The target is the RNase adapter protein RapZ from Klosneuvirinae: MDNNYILNIERELTILTWGKSSRKFKPNESQKNFSVGMISILDYGLNLKKINGKNHELQNLIMSDKSFIQTIKSIVLEIEKNNYNTISICCDQGRHRSVAVAEIIKKIYYPQTNIKHLDL

The starting antibody Fv, with heavy chain (HC) and light chain (LC) each numbered sequentially: VH: EVQLQQSGVELVRAGSSVKMSCKASGYSFTYAEMNWVKQRPGQGLEWIGYNWPYIGLIAYNEKFKGKTTLTVDKSSSTAYMQLRSLTSEDSAVYFCARHDVFLLRDDFIYWGQGTTLTVSS VL: DIQMTQIPSSLSASLGDRVSISCRASQDIRKFVNWYQQKPDGTIKLLIYFASSLASGVPSRFSGSGSGTDYSLTISNLEQEDIATYFCQQDYNNRSTFGGGTKLEIK

The two are predicted to dock like this:
């Protein structure tokens, strides 16, 4: 229990989302980059051409996906461990997975977050 | 601390229905999955289904879809399970189990004490 | 549904022994396996989550391992309080299933 981090819900976090297809490197101001492109959303049955990661149905499917939830929790724990205030999250195109994960982190853990979707 | 208080022992006649409850305290009720599990005497655990109010998802084990209805009352932080058309096969202990999906703590699954259901002819 | 085959169904061991319980899933479940202890009075608690992570307040003589389809629970240095029935559970998808259970007795 002594190693469990207390969540700072008042943290003023900045999240930058980006796509590996659009750029080679994380944004310079990001203290730490997290990739979420390894988890597939193709089996969700959504028309991905018509939506992006701000779509609530996609976010709900991601929240019900155990692999994504484990990854999101890991990101939040690392933010608390290292006291990050600016992070980045990427996926392949920077339009769906990274965007949805950033929106979920704000909604659930850090409501004071400022999100910049760089490749949306 | 999360605590689950289940409703008391039920003795009911075959053919009737029963509705049992599981009241949660501690964390936000809507953010957790409330699972229901059946255990017949001397037998293993059988997952019935869950209700997750935050995203409005209810999932059932196919075996129980025609037998059970899962509901919640958010204002009282209480989950309910109704069993219909009771037979002796429904005599069991029924557990609720809360899975706090978003909590960062190690021990994010909690079990109620169980409700014993006895179905008489 | 994903089937969980748990062996053995019962186990007799001596105080201080090391025992292992196995669960095999019918498909890859990516370490989404929990282990539970049910005491003789019927109470149930979480021991292990995500195949190998120890739940809060659980003694370190309990450990979990595995990947893919094959998972195990190991209890080292058995104590009297470990008399219980043990269950594995997959929670990989929204249709969870349990193993058949392993009743542990001290001889």
């Amino acid at each position: 229990m002594d190693n469990n981090y207390i969540l700072n819900i008042e943290r003023e976090l900045t999240i930058l989302t980006w796509g590996k297809s659009s750029r080679k490197f994380k944004p310079n101001e990001s203290q730490k980059n997290f990739s979420v492109g390894m988890i597939s959303i193709l089996d969700y049955g959504l028309n991905l051409k018509k939506i992006n990661g701000k779509n609530h149905e996609l976010q709900n499917l991601i929240m019900s996906d155990k692999s994504f939830i484990q990854t999101i929790k890991s990101i939040v724990l690392e933010i608390e461990k290292n006291n990050y205030n600016t992070i980045s999250i990427c996926c392949d195109q920077g339009r769906h997975r990274s965007v949805a994960v950033a929106e979920i982190i704000k909604k659930i853990y850090y409501p004071q977050t400022n999100i910049k979707h760089l490749d949306l | 601390e999360v605590q689950l208080q289940q409703s008391g022992v039920e003795l009911v006649r075959a053919g009737s229905s029963v509705k049992m409850s599981c009241k949660a305290s501690g964390y936000s009720f809507t953010y957790a999955e409330m699972n229901w599990v059946k255990q017949r005497p001397g037998q293993g655990l059988e997952w019935i289904g869950y209700n997750w109010p935050y995203i409005g998802l209810i999932a059932y084990n196919e075996k129980f879809k025609g037998k059970t209805t899962l509901t919640v009352d958010k204002s009282s932080s209480t989950a309910y399970m109704q069993l219909r058309s009771l037979t002796s096969e429904d005599s069991a202990v029924y557990f609720c189990a809360r899975h706090d999906v978003f909590l960062l703590r190690d021990d994010f699954i909690y079990w109620g004490q169980g409700t014993t259901l006895t179905v008489s002819s | 549904d994903i089937q969980m085959t748990q062996i053995p169904s019962s186990l007799s061991a001596s105080l201080g022994d090391r025992v292992s319980i196995s669960c095999r899933a019918s498909q890859d479940i990516r370490k989404f396996v929990n282990w539970y202890q049910q005491k003789p009075d019927g109470t149930i608690k979480l021991l292990i989550y995500f195949a190998s992570s120890l739940a809060s307040g659980v003694p370190s003589r309990f450990s979990g391992s595995g990947s893919g389809t094959d998972y195990s629970l190991t209890i080292s240095n058995l104590e009297q309080e470990d008399i219980a029935t043990y269950f594995c559970q997959q929670d990989y998808n929204n249709r969870s299933t349990f193993g058949g259970g392993t009743k542990l007795e001290i001889k």

Every structure and binding outcome here comes from computational prediction, with nothing measured.

Trial 1 makes the swap LC N94S in CDR-L3, where the asparagine just grazes target Ser64. It comes out far behind the starting design, our first reference, in the prediction. The variant cannot be placed reliably on the target. Serine may be too short to make a polar contact available to the amide, though so light a touch hardly explains the size of the loss.

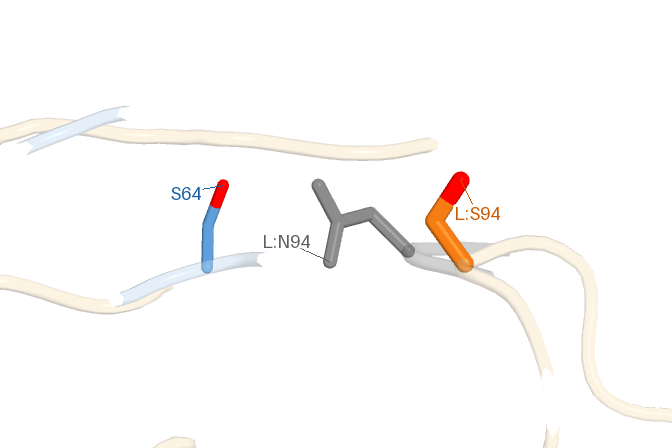
LC N94S beside target Ser64, with the old side chain gray, the new one orange and the target blue. Dashes in these pictures mark polar contacts in a single prediction; only those that persist from model to model count as bonds in the text.

Trial 2 pairs HC Y54L with HC G56D in CDR-H2. Tyr54 rests on target Met63 and Ile108, while Gly56 has no stable partner. The pair is computed to be favorable and becomes the reference. HC Leu54 lightly touches target Met63, Lys107 and Ile108, HC Asp56 stays free, and HC Phe102 gains packing on target Tyr109. A smaller hydrophobe may let CDR-H3 settle better, but neither swap can take the credit alone.

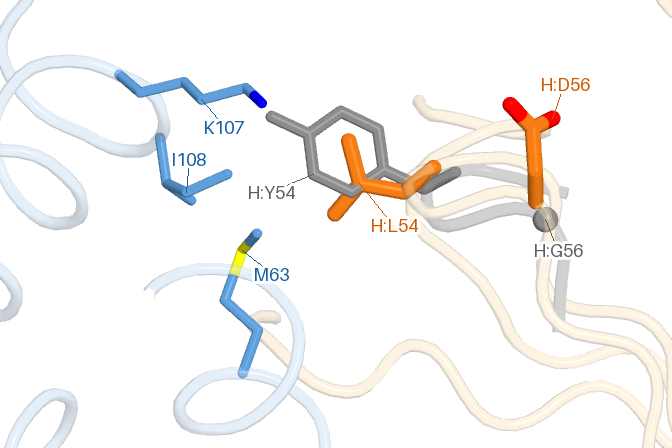
HC Y54L and G56D with target Met63, Lys107 and Ile108.

Trial 3 combines HC V101Q, F102W and L104I in CDR-H3 with LC R30L in CDR-L1. HC Val101 lies against target Ile69, HC Phe102 against target Met63, Ile69, Ile108 and Tyr109, and HC Leu104 against target Lys73, Val76, Leu77 and Tyr109. LC Arg30 brushes target Ser67. The prediction puts the set far behind. HC Trp102 additionally reaches target Ile72, and HC Ile104 trades target Lys73 for Leu7. HC Gln101 hydrogen-bonds to target Lys66, which loses its salt bridge to HC Glu33. The reshaped loop probably fits less well despite its added contacts.

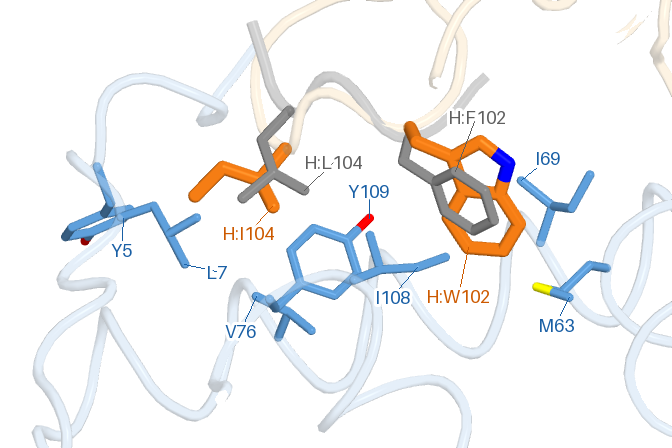
HC F102W and L104I among target residues including Leu7, Met63, Ile69, Val76 and Tyr109.

In trial 4, the swaps are HC I55S and LC R30K. The isoleucine leans on target Asn60 and Met63, and the arginine skims target Ser67. Together they are computed to be unfavorable. HC Ser55 stays against target Asn60 and adds a backbone hydrogen bond to it but loses Met63, while LC Lys30 finds no lasting contact. The new bond may not repay the lost nonpolar surface.

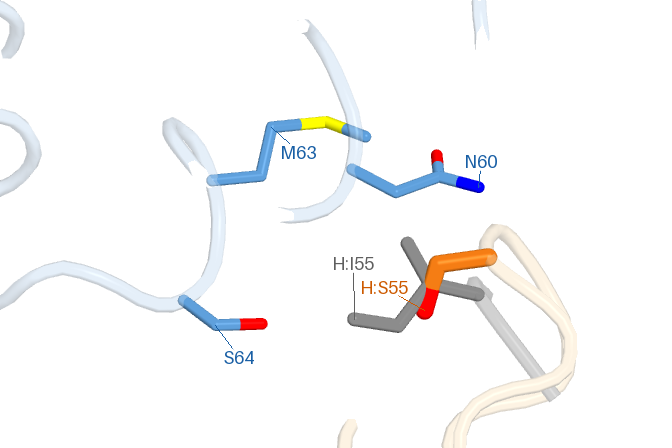
HC I55S with target Asn60, Met63 and Ser64.

Trial 5 brings in HC V101I and L104D plus LC F32Y and F50S. The HC residues cover target Ile69 and the patch around Val76, LC Phe32 lies along target Lys66, and LC Phe50 grazes target Gln70. This variant comes out far behind in the prediction, with no dependable binding arrangement. Burying aspartate against a greasy patch is a plausible cause, although the other swaps could contribute.

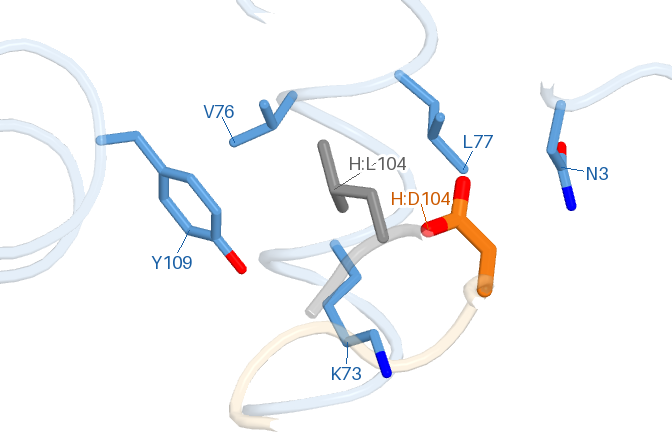
HC L104D overlaid on the reference pose, with target Lys73, Val76, Leu77 and Tyr109.

Trial 6 is LC D91E, lengthening a CDR-L3 acid that forms a salt bridge with target Lys66. It comes out about level in the prediction, so the reference keeps aspartate. LC Glu91 only brushes that lysine, and HC Val101 loses its packing on target Ile69. The contacts do not explain why these losses cost so little.

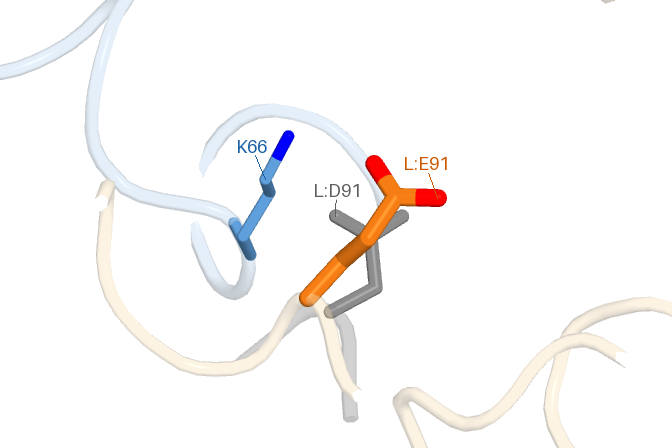
LC D91E beside target Lys66.

Trial 7 tries HC L54M, L57I and L103I with LC R30H. HC Leu54 lightly contacts target Met63, Lys107 and Ile108, while HC Leu57 and LC Arg30 skim target Ser64 and Ser67, respectively. HC Leu103 makes a backbone hydrogen bond to target Lys73. In the prediction, the combination falls behind. HC Ile103 keeps that bond, HC Ile57 grazes target Asn60 and Ser64, and HC Phe102 picks up target Ile72. HC Met54 and LC His30 both disengage, which may account for the setback.

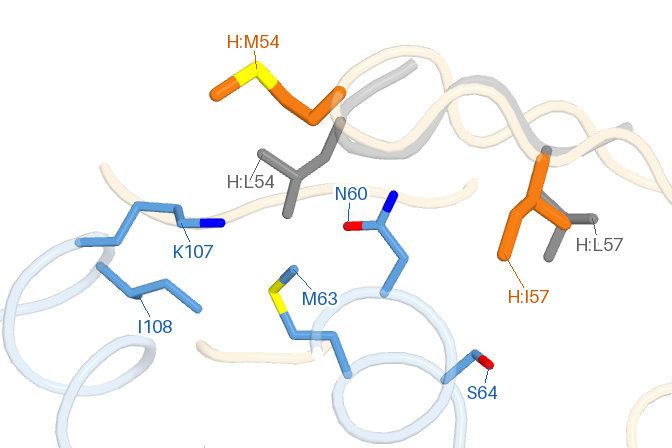
HC L54M and L57I with target Asn60, Met63, Ser64, Lys107 and Ile108.

Trial 8 couples HC F102M to LC D91G, replacing the ring that spans target Met63, Ile69, Ile108 and Tyr109 and the acid paired with target Lys66. The result is computed to be strongly unfavorable, and no trustworthy pose emerges. Methionine lacks the ring's rigid, flat face and glycine has no charge, so two anchors may be weakened at once.

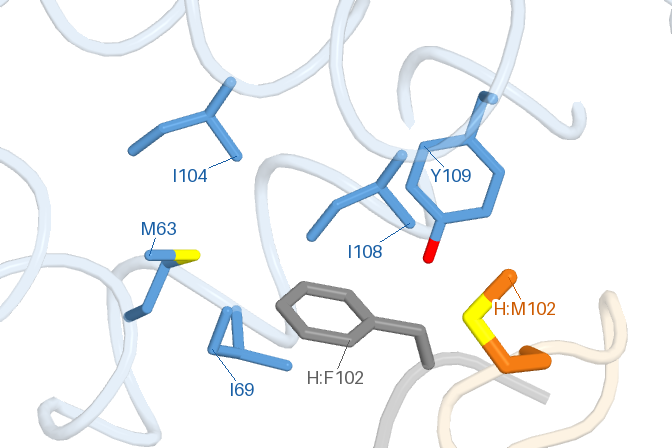
HC F102M amid target Met63, Ile69, Ile104, Ile108 and Tyr109.

Trial 9 makes HC F102K alongside LC R30K, F50L and Y92W. HC Phe102 occupies that same hydrophobic patch, and the LC residues lightly touch target Ser67, Gln70 and Lys66, respectively. The variant lands far behind in the prediction and has no well-defined position on the target. Lysine's charge among nonpolar side chains is the likeliest trouble, though it is not tested alone.

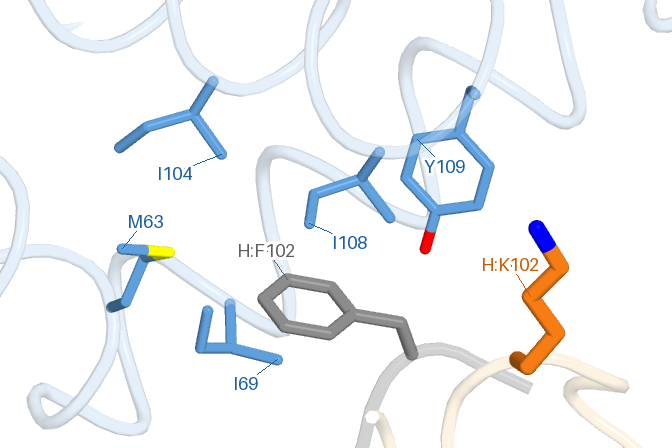
HC F102K overlaid on the reference pose, with target Met63, Ile69, Ile108 and Tyr109.

Trial 10 combines HC Y31R, L103I and R105V with LC Y92L. In CDR-H1, Tyr31 grazes target Lys107 and Ile108. HC Leu103 has its backbone bond to target Lys73, HC Arg105 has no regular partner, and LC Tyr92 brushes target Lys66. The set comes out ahead in the prediction, and all four swaps enter the reference. HC Arg31 packs against target Ile108 and hydrogen-bonds to its backbone, HC Val105 just reaches target Asn3, and the other two positions keep their contacts. LC Arg30 gains a hydrogen bond to target Ser67, while HC Glu33 loses its bridge to target Lys66. The new bonds at the rim may outweigh that loss.

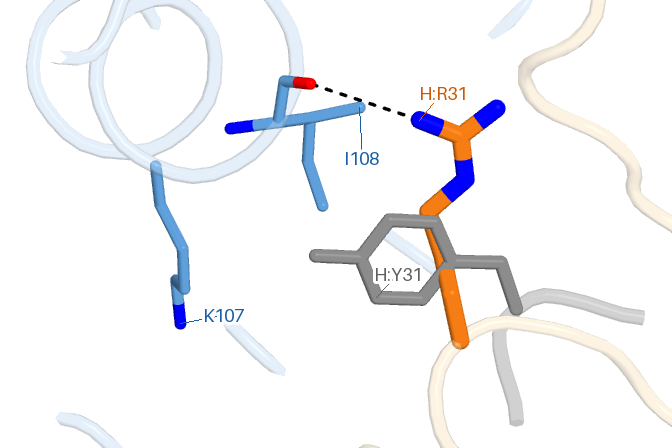
HC Y31R with target Lys107 and Ile108.

Trial 11 introduces HC F102K and I103A with LC R30L and L92E. The outgoing residues supply, in order, the ring on the target's Met63 patch, the backbone bond to its Lys73, the hydrogen bond to its Ser67 and a light touch on its Lys66. This is computed to be very unfavorable. No reliable complex forms in the model, again consistent with a cost for burying lysine at HC 102.

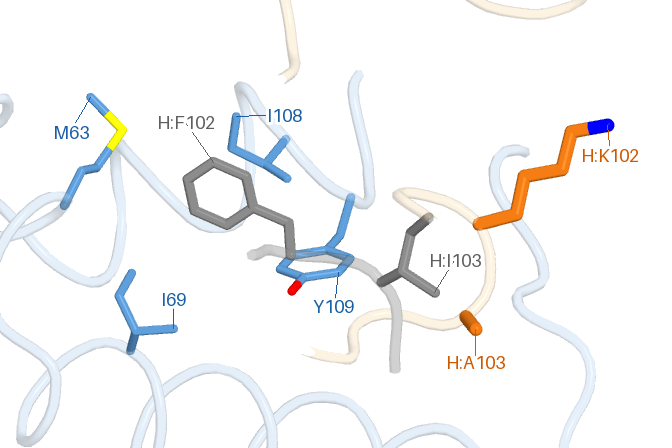
HC F102K and I103A overlaid on the reference pose, with target Met63, Ile69, Ile108 and Tyr109.

Trial 12 consists of HC L54F, I55T and F102I plus LC L54M. In the current reference, HC Leu54 sits on target Met63, HC Ile55 sits on target Asn60, HC Phe102 fills its patch, and LC Leu54 has no consistent contact. The prediction leaves this variant far behind. HC Phe54 spreads over target Met63, Lys107 and Ile108, HC Thr55 shifts to Met63, HC Leu104 adds target Leu7, and LC Met54 stays free. HC Ile102 holds target Ile108 and Tyr109 but loses Met63 and Ile69, suggesting that this position needs reach as well as hydrophobicity.

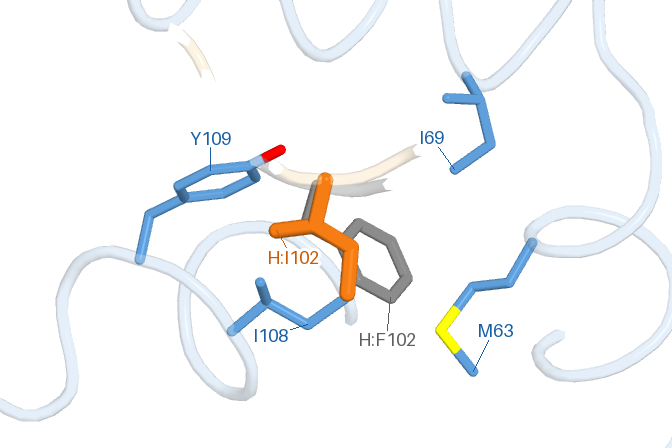
HC F102I with target Met63, Ile69, Ile108 and Tyr109.

Trial 13 makes HC R31W, I55L and I103Y with LC L92M, at positions contacting target Ile108, Asn60, Lys73 and Lys66, respectively. These swaps are computed to be strongly unfavorable. HC Trp31 and Tyr103 still touch their partners but lose the hydrogen bonds, HC Leu55 moves to target Met63, and LC Met92 changes little. The bridge from HC Glu33 to target Lys66 returns, and packing appears on target Leu7 and Ser67. The lost hydrogen bonds may matter more than those gains.

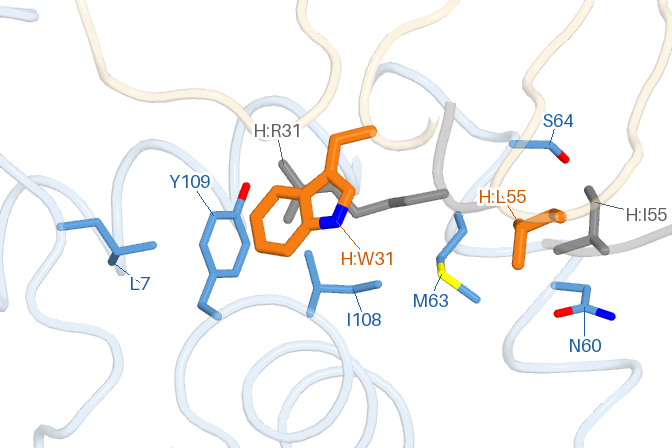
HC I55L and R31W with target residues including Asn60, Met63, Ser64 and Ile108.

Trial 14 is the single swap HC L104F, where leucine nestles among target Lys73, Val76, Leu77 and Tyr109. It comes out far behind in the prediction. The ring keeps all those neighbors and adds target Asn3, so lost contacts are not the explanation. Phenylalanine is probably too bulky or flat to sit comfortably here.

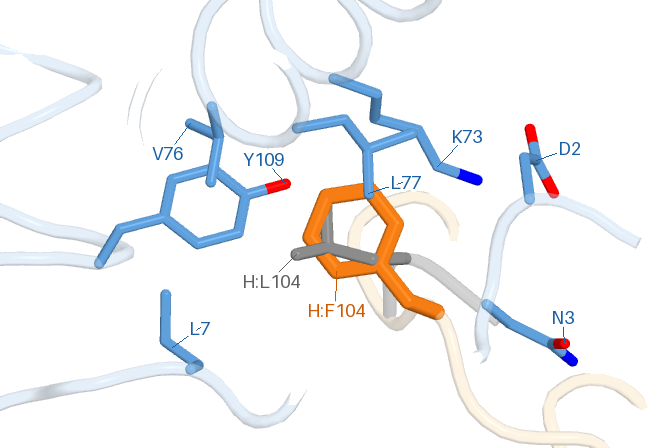
HC L104F among target residues including Asn3, Lys73, Val76, Leu77 and Tyr109.

Trial 15 tests HC L54D, replacing the leucine that rests on target Met63. By a wide margin, the swap is computed to be unfavorable. Aspartate makes no lasting contact, presumably because a short, charged side chain prefers water to a methionine surface.

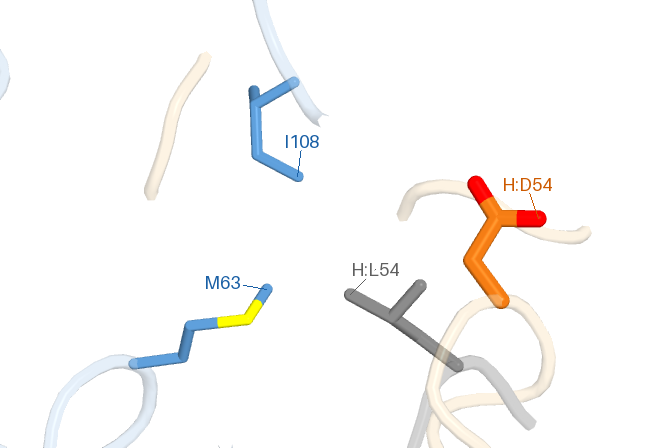
HC L54D with target Met63 and Ile108.

Trial 16 is HC L57K, at a CDR-H2 leucine that now has no stable target contact. It comes out ahead in the prediction and becomes the reference. The lysine has no partner either, although nearby HC Trp52 gains packing on target Ser64. The benefit may be indirect, with a water-friendly side chain helping the loop settle.

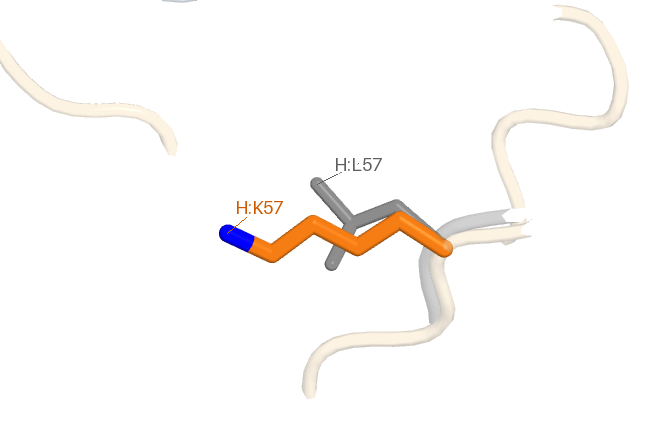
HC L57K, with no target residue near enough to draw.

The best design overall carries HC Y31R, Y54L, G56D, L57K, L103I and R105V plus LC Y92L, and it comes out far ahead of the start in the prediction, with a confidently modelled interface: VH: EVQLQQSGVELVRAGSSVKMSCKASGYSFTRAEMNWVKQRPGQGLEWIGYNWPLIDKIAYNEKFKGKTTLTVDKSSSTAYMQLRSLTSEDSAVYFCARHDVFILVDDFIYWGQGTTLTVSS VL: DIQMTQIPSSLSASLGDRVSISCRASQDIRKFVNWYQQKPDGTIKLLIYFASSLASGVPSRFSGSGSGTDYSLTISNLEQEDIATYFCQQDLNNRSTFGGGTKLEIK

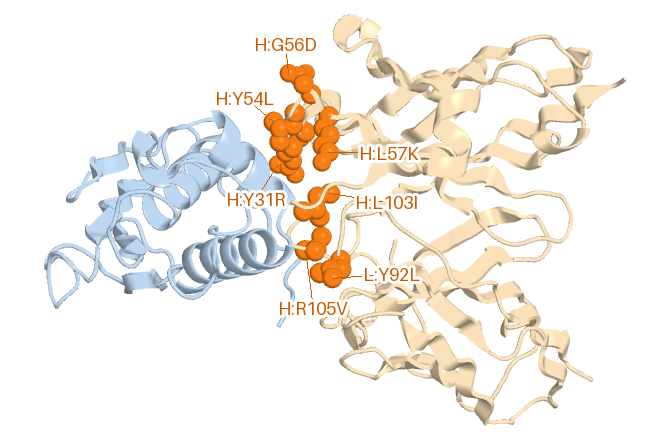
The whole final complex, with the target pale blue, the binder pale orange and the side chains that differ from the start as orange spheres.

Against this target, the predictions favor a closely fitted hydrophobic CDR-H3. HC Phe102 spans target Met63, Ile69, Ile108 and Tyr109, HC Leu104 covers the patch around target Val76 and Leu77, and HC Val101 and Ile103 make backbone hydrogen bonds to target Lys73. Beside them, HC Trp52, Leu54 and Ile55 provide nonpolar cover for target Asn60, Met63 and Ser64.

Around the rim, they favor arginine at HC 31 against target Ile108, arginine at LC 30 bonding to target Ser67, asparagine at LC 94 bonding to the backbone of target Ser64, and lysine at HC 57 without a direct contact. Either acid serves at LC 91 near target Lys66, while LC Phe32 and Phe50 lie against target Gln70.

The predictions argue against aspartate at HC 54, phenylalanine at HC 104 and serine at LC 94, each very costly alone. Every variant that replaces HC Phe102 or Ile55, or puts a charge at HC 104, also falls behind, though always with other swaps present. Extra contacts alone do not improve predicted binding, so match the size and shape of the hydrophobic patches and keep charges at their edges.